# Designing a nanobody against RelE

RelE is the toxin of a bacterial toxin–antitoxin pair, or addiction module. The site considered here is a mostly helical surface bordered by a strand, with hydrophobic side chains lying beside several lysines.

Target sequence: MVISINEIVYTSKFEHDVKKVKDKSFKEKIQKQIIKILENPEIGKPLRYALKGEPTVRVSPYRIIYAVQRNKLILLRFEHRKEVYD

Starting nanobody: QVQLVETGGGLVQPGGSLRLSCTASGFLFGVLDSYWVRQAPGKGLEWLSEIEEVFGETSYADSVKGRFTISRDNAKNTLYLQMNSLQPDDTAVYFCAKPKGVGARPLGGDFYWGQGTQVTVSS

Computed backbone of the complex, before any changes:
Amino acid sequence: MVISINEIVYTSKFEHDVKKVKDKSFKEKIQKQIIKILENPEIGKPLRYALKGEPTVRVSPYRIIYAVQRNKLILLRFEHRKEVYD
Amino acid sequence: QVQLVETGGGLVQPGGSLRLSCTASGFLFGVLDSYWVRQAPGKGLEWLSEIEEVFGETSYADSVKGRFTISRDNAKNTLYLQMNSLQPDDTAVYFCAKPKGVGARPLGGDFYWGQGTQVTVSS
Repeated sequence: MVISINEIVYTSKFEHDVKKVKDKSFKEKIQKQIIKILENPEIGKPLRYALKGEPTVRVSPYRIIYAVQRNKLILLRFEHRKEVYD
Repeated sequence: QVQLVETGGGLVQPGGSLRLSCTASGFLFGVLDSYWVRQAPGKGLEWLSEIEEVFGETSYADSVKGRFTISRDNAKNTLYLQMNSLQPDDTAVYFCAKPKGVGARPLGGDFYWGQGTQVTVSS
């Protein structure tokens, strides 16, 4: 099934997460991954250690966690990989 | 096909306000940076404002800072420029511009442009 995304929603959580990132060079990497999601929303893999199993794509060492509802791409969170001691 | 269409220009008295709109087809705003640019009669291009949503940043040229506000409505796939406290020096053709791809720079020539909308500030 081909899903055509017609709207992108930046959640407050995602915005807050991204603002913590000091290295602004990640902007282009994040943009590239969002474009890939728009082209094929099914590329995301379930988040193995999250309670919800939400789809994710990597922007190493971070991940974009997202959802697709109807024809909307919802950017939920932007998380750093947890340290081993967490 | 990528298309940008600006609307909302017109004649306004000094101190007045206008809201410009730029509607896109063939792409979604919301991902790449978006810009408003103007060209006054006989002058070069002045890059007025930038919005990017990944880091939630906006920026403005000193000439318009505090008076103009760039915004975006992703549901309508539309970019806006709210212009307040307009002065005769703001008379120009206003364009929206969008990079063709990730990493394009304003001076690199890799932009889609609209046709422009005329704003005239005059008594």

Numbering is sequential along each chain, not by an antibody scheme. At the start, the nanobody's CDR1 loop lies against RelE's strand and the helix around Q31, CDR2 sits near RelE K27, and CDR3 reaches RelE E28. Each mutant is compared with the parent sequence, the best design so far. All structures and binding effects here are computed, not measured.

1. L28S+E53W+V102G alters all three loops. L28 rests against RelE I5, N6, I8 and L38, E53 grazes RelE Y10, and V102 meets RelE E28 and K32. The predicted binding outlook is strongly negative. No reliable complex emerges, possibly because serine and glycine give up nonpolar contact.

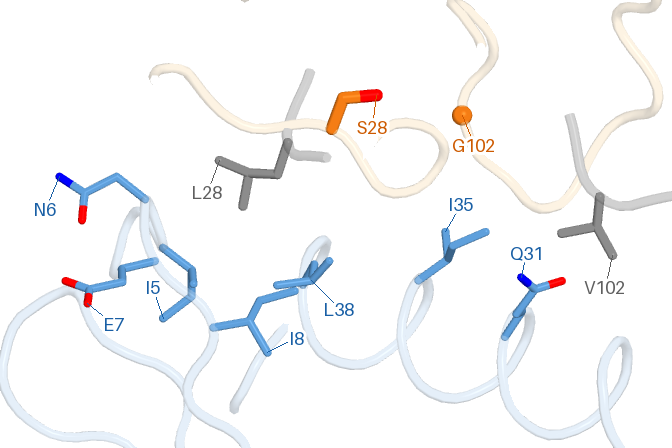
L28S and V102G, with old side chains in gray, new in orange, and RelE residues including I5, I8 and L38 in blue. Each close-up shows one of several predicted models, with close polar atoms joined by dashes; a bond that most other predictions lack is treated as absent in the text.

2. F29V+E53R+V102W replaces F29, which brushes RelE I8, and again changes E53 and V102. In this mutant, recognition of the target is predicted to be far poorer. The nanobody cannot be placed with confidence, so contacts offer no explanation.

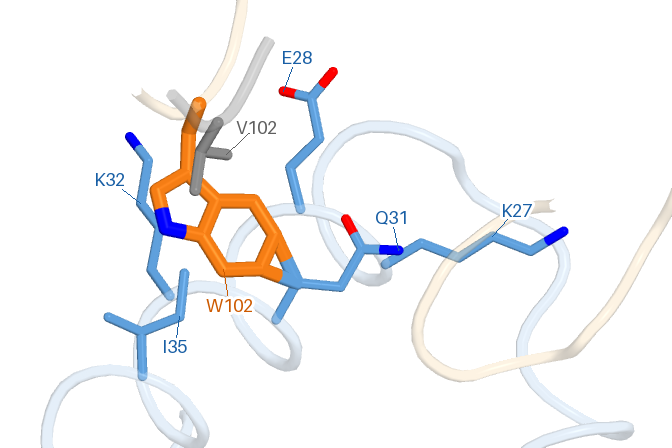
V102W near RelE E28, Q31 and K32.

3. In G30S+D33N+V54I, G30 has a backbone hydrogen bond to RelE Y10, D33 a salt bridge to RelE K27 and a hydrogen bond to Q31, and V54 lies against RelE K27, I30 and Q31. Predicted affinity improves greatly, and this becomes the parent sequence. The nanobody shifts: S30 keeps the backbone bond, N33 keeps its bond to RelE Q31 without the salt bridge, I54 meets RelE Y10 and Q31, and F55 gains RelE I30 and Q31. Better seating of CDR2 may explain the gain.

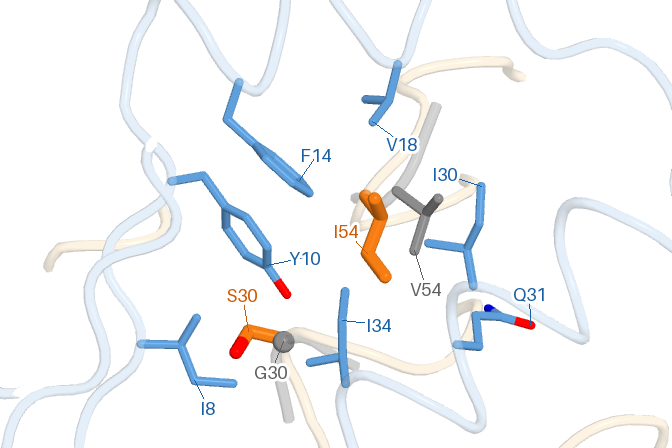
V54I and G30S near RelE Y10, I30 and Q31.

4. F27L+L32P+G103I changes F27, which leans on RelE L38, and residues that only skim the target, L32 at RelE Q31 and I35 and G103 at RelE E28. The computed outlook for binding is strongly negative. There is no dependable bound structure; proline's restricted backbone might distort CDR1.

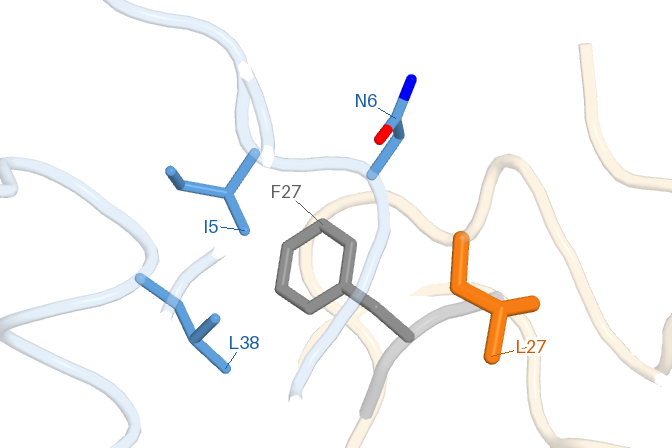
F27L near RelE I5, N6 and L38.

5. F55A+G103K+R105Y removes the F55 ring from RelE V18, K27, I30 and Q31, and the R105 salt bridge from RelE E28. Predicted recognition is far poorer. A55 touches only RelE K19, K103 and Y105 find no steady partner, and I54 moves toward RelE F14 and V18. The ring may have held CDR2 in place.

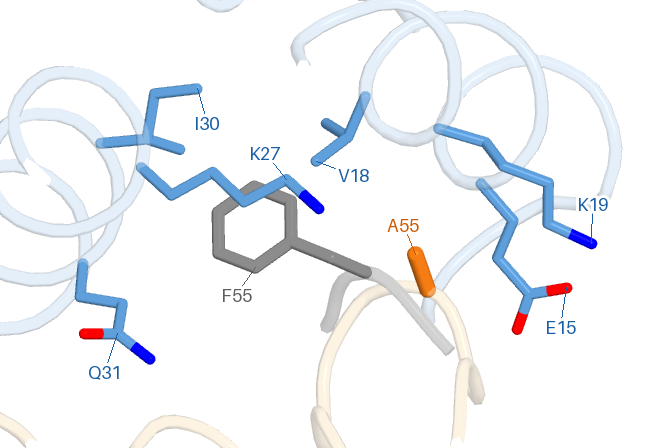
F55A near RelE V18, K19, K27 and I30.

6. S30N+I54V+R105P replaces S30 at RelE Y10, I54 at RelE Y10 and Q31, and R105, which pairs with RelE E28 but also nears the positive K24. Predicted affinity holds steady, and the parent sequence stays. N30 keeps the backbone bond, V54 meets RelE Y10 and I34, and P105 makes no lasting contact, suggesting that the arginine's salt bridge is dispensable.

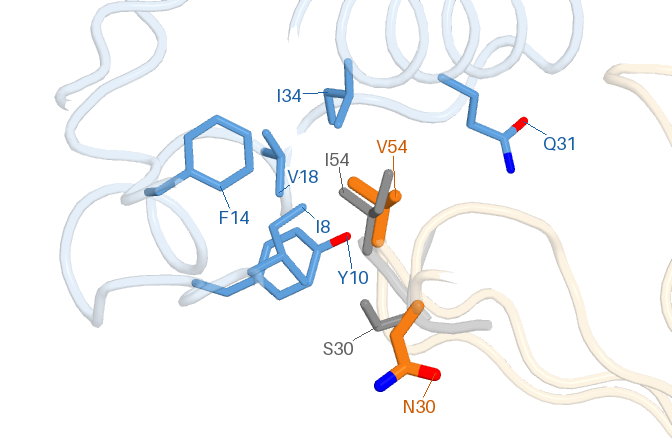
I54V and S30N near RelE Y10, Q31 and I34.

7. F27Y+V31I+R105M revisits F27 and R105 and enlarges V31, which nestles against RelE Q31, I34 and I35. The predicted binding outlook is neutral, and nothing is carried forward. I31 also reaches RelE I8, but Y27 loses RelE L38 and M105 only grazes RelE K24. Gains and losses may cancel.

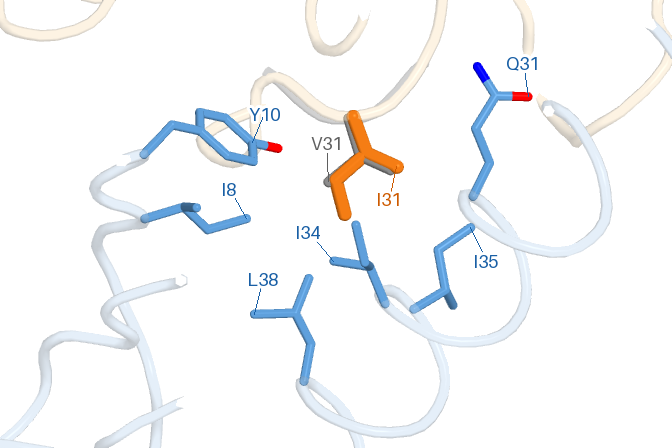
V31I near RelE I8, Q31, I34 and I35.

8. S30G+I54V+P99A restores the starting residues at two positions touching RelE Y10 and changes P99, which has no steady contact. Modelled recognition is intact, and the parent sequence stays. G30 keeps the backbone bond, which needs no side chain, and V54 meets RelE Y10 and I34. Only D33N remains from mutant 3, so it probably supplies much of that gain, unless P99A compensates.

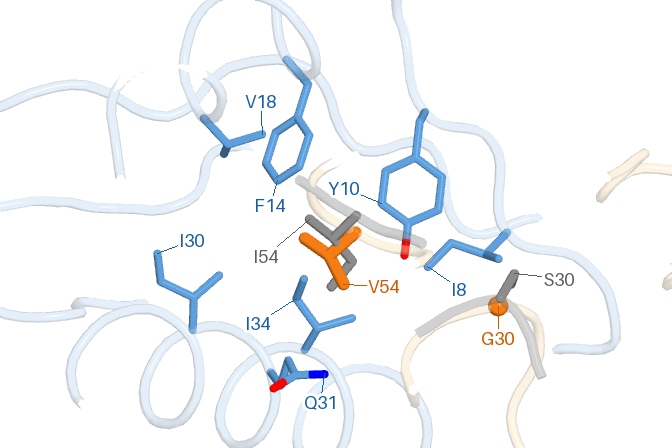
I54V and S30G near RelE Y10, Q31 and I34.

9. L28A+L32M+F55I changes L28, now against RelE I35, the lightly engaged L32, and the F55 ring between RelE V18 and I30. Predicted affinity declines sharply. A28 loses contact, M32 stays marginal, and I55 moves to RelE E15, V18 and K19. Salt bridges from E52 to RelE K27 and E57 to RelE K22 vanish, suggesting that a branched side chain cannot seat CDR2 as the ring does.

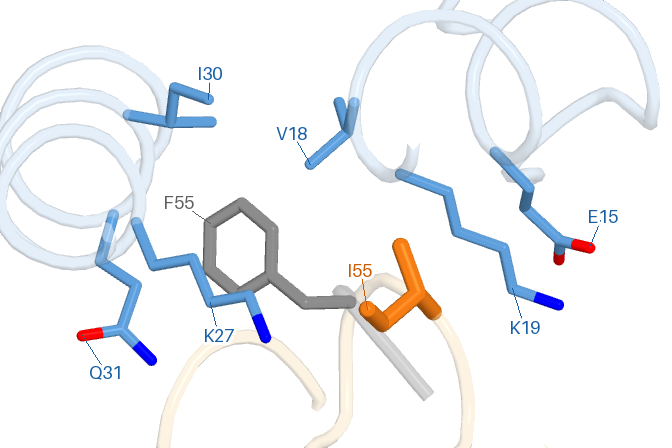
F55I near RelE E15, V18, K19 and K27.

10. S30E+V31F+I54K puts charges in place of S30 and I54, both at RelE Y10, and a ring where V31 meets RelE Q31, I34 and I35. The binding outlook is predicted to be strongly negative. No trustworthy complex results; crowding at 31 or burial of charge could be responsible.

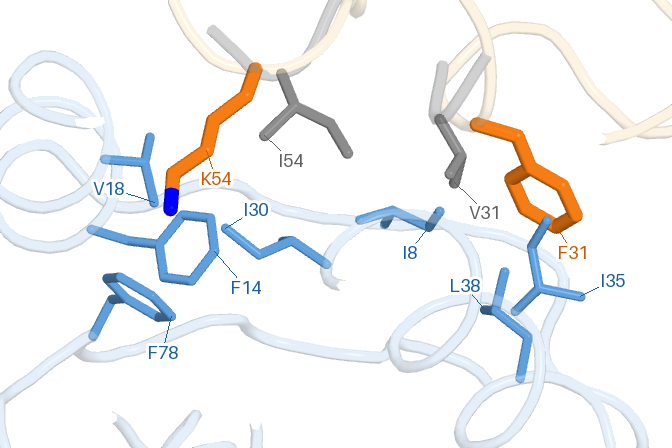
V31F and I54K, laid onto the parent sequence's pose, near RelE I8, F14, V18 and I35.

11. V31I+E53N+T58A enlarges V31 beside RelE I34 and I35 and changes two CDR2 residues without steady contacts. Recognition is predicted to be better, and this becomes the parent sequence. I31 extends to RelE I8 and L38, and S30 adds a hydrogen bond to RelE Y10. Fuller hydrophobic packing is a plausible cause, although N53 and A58, still off the target, could contribute indirectly.

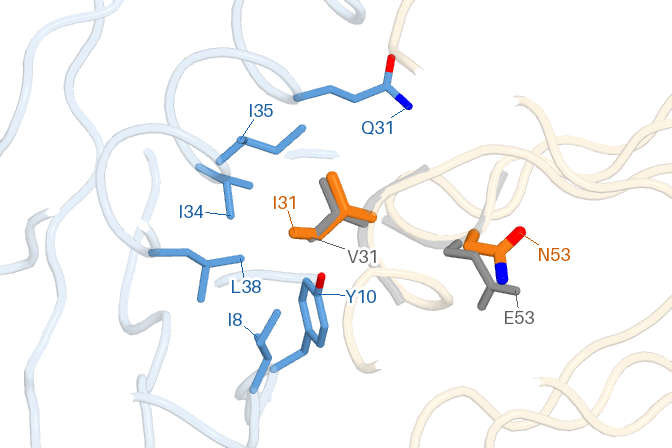
V31I and E53N, with RelE I8, I34, I35 and L38.

12. I31K+L32Y+E57Y replaces I31 in that hydrophobic patch, its marginal neighbor L32, and E57, the partner of RelE K22. Computed affinity declines steeply. No bound arrangement is reliable, but a lysine among nonpolar side chains would probably pay heavily for shedding water.

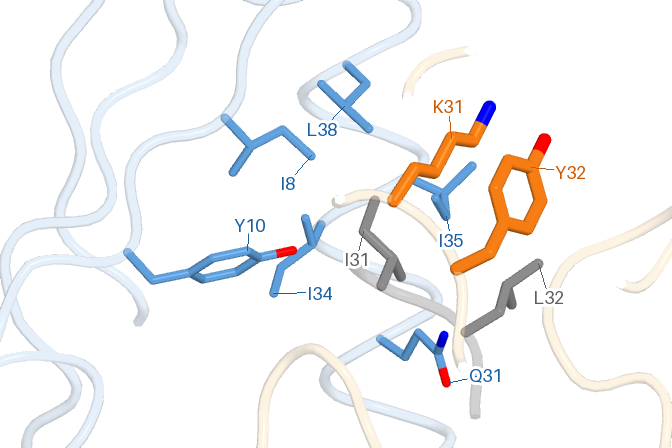
I31K and L32Y near RelE I8, Q31, I35 and L38.

13. L32I+E57S+G103A removes the E57 charge facing RelE K22 and alters the glancing contacts of L32 and G103. The predicted binding outlook is negative. S57 hydrogen-bonds to RelE K27 instead, while S30 loses its added bond to RelE Y10, N33 its bond to RelE Q31, and I31 its contact with RelE L38. The lost salt bridge may have helped position the whole nanobody.

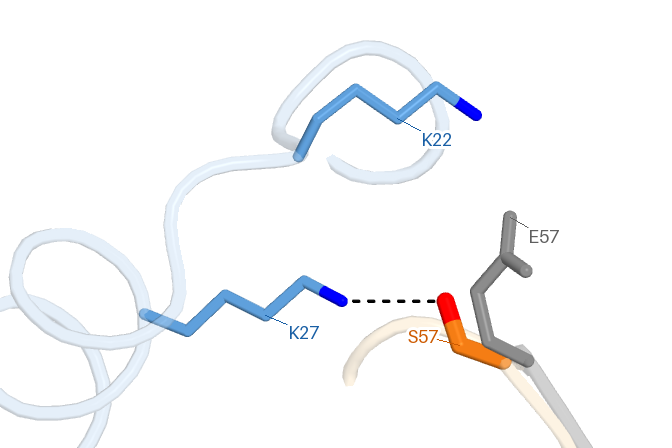
E57S near RelE K22 and K27.

14. S30V+E57A+G103K removes the S30 hydroxyl beside RelE Y10 and the E57 carboxylate, and enlarges G103 near RelE E28. Modelled recognition is poorer. V30 touches RelE I8 and Y10 without hydrogen bonding, and A57 and K103 only brush the target. Nonpolar contact seems not to replace the lost polar interactions.

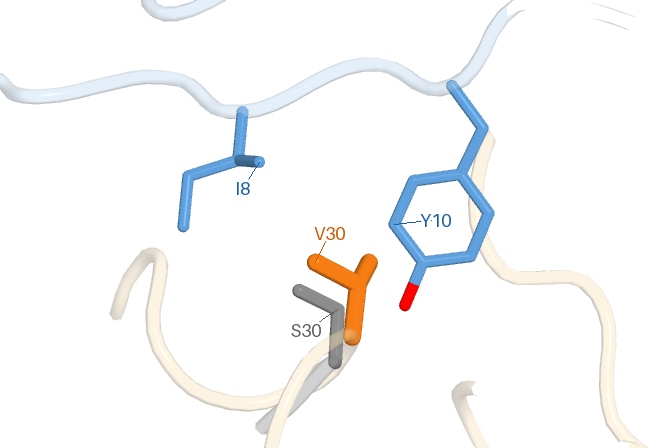
S30V near RelE I8 and Y10.

15. F27Y+F55L+E57D makes conservative substitutions at F27 (on RelE L38), F55 (between RelE V18 and I30) and E57 (paired with RelE K22). Predicted affinity declines greatly. Y27 keeps its contact, but L55 slides to RelE E15, V18 and K19, D57 has no partner, and E52 loses its salt bridge. Shape and reach appear to matter beyond hydrophobicity and charge.

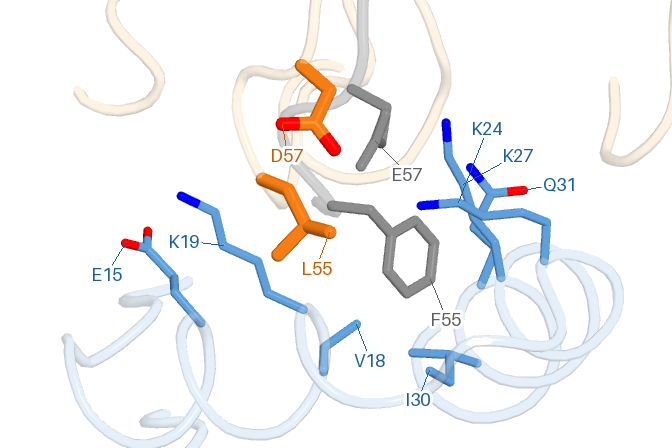
F55L and E57D near RelE V18, K19, K24 and K27.

16. S30N+I31V+A58T changes S30 at RelE Y10, shortens I31 in the hydrophobic patch, and restores threonine at non-contacting position 58. The computed binding outlook is negative. V31 no longer reaches RelE I8 or L38, and N30 keeps the backbone bond but not the added one. This fits a benefit from isoleucine without isolating it.

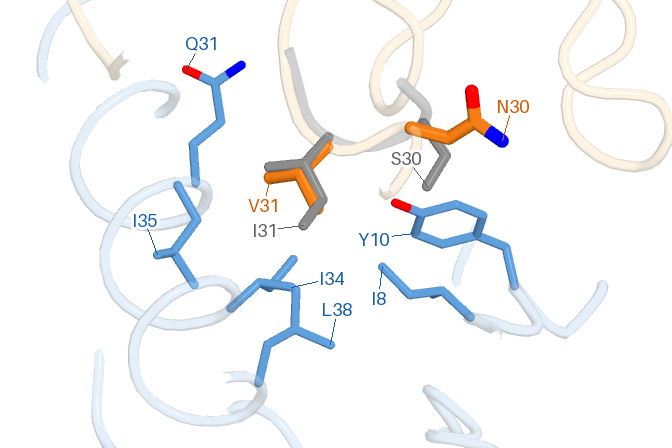
I31V and S30N near RelE I8, Y10 and L38.

17. F27W+N33Y+E50N enlarges F27, on RelE L38, and N33, bonded to RelE Q31, and changes non-contacting E50. Recognition is predicted to be far poorer. The nanobody shifts, W27 lands on RelE N6, E7 and K72, and both Y33 and I31 lose RelE Q31. The larger rings may not fit the earlier arrangement.

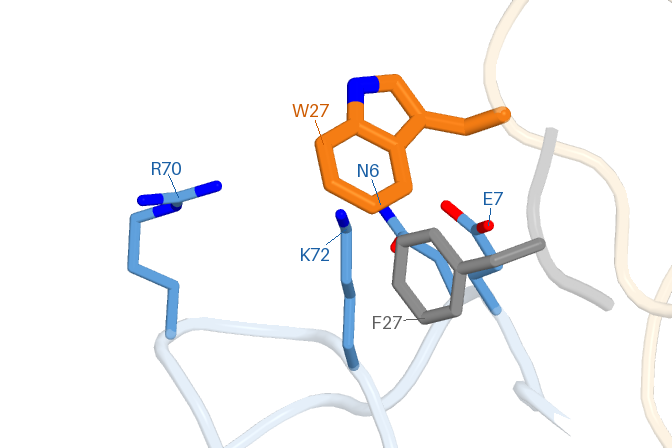
F27W, with the parent laid onto the new pose, near RelE N6, E7 and K72.

The best design is mutant 11, which carries G30S+V31I+D33N+E53N+V54I+T58A. It is predicted to bind far better than the start, with a confidently modelled interface.

Final sequence: QVQLVETGGGLVQPGGSLRLSCTASGFLFSILNSYWVRQAPGKGLEWLSEIENIFGEASYADSVKGRFTISRDNAKNTLYLQMNSLQPDDTAVYFCAKPKGVGARPLGGDFYWGQGTQVTVSS

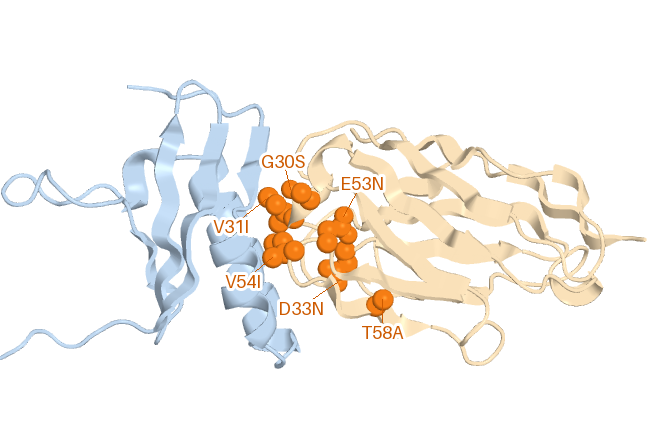
The final complex, with RelE pale blue, the nanobody pale orange, and side chains that differ from the start as orange spheres.

The predictions favor an interface carried by CDR1 and CDR2, although grouped substitutions make each assignment an inference. In CDR1, they favor isoleucine at 31 to fill the patch of RelE I8, I34, I35 and L38, neutral asparagine at 33 to bond with RelE Q31, and serine at 30 beside RelE Y10. In CDR2, they favor isoleucine or valine at 54, phenylalanine at 55 against RelE V18, K27, I30 and Q31, and glutamates at 52 and 57 to reach RelE K27 and K22. In CDR3, V102 is best retained on limited evidence, while R105 appears replaceable.

Substitutions to avoid, judging from the poorer predictions, are non-aromatic side chains at 55, loss of glutamate at 57, lysine at 31 or 54, and bulky rings at 31 or 33.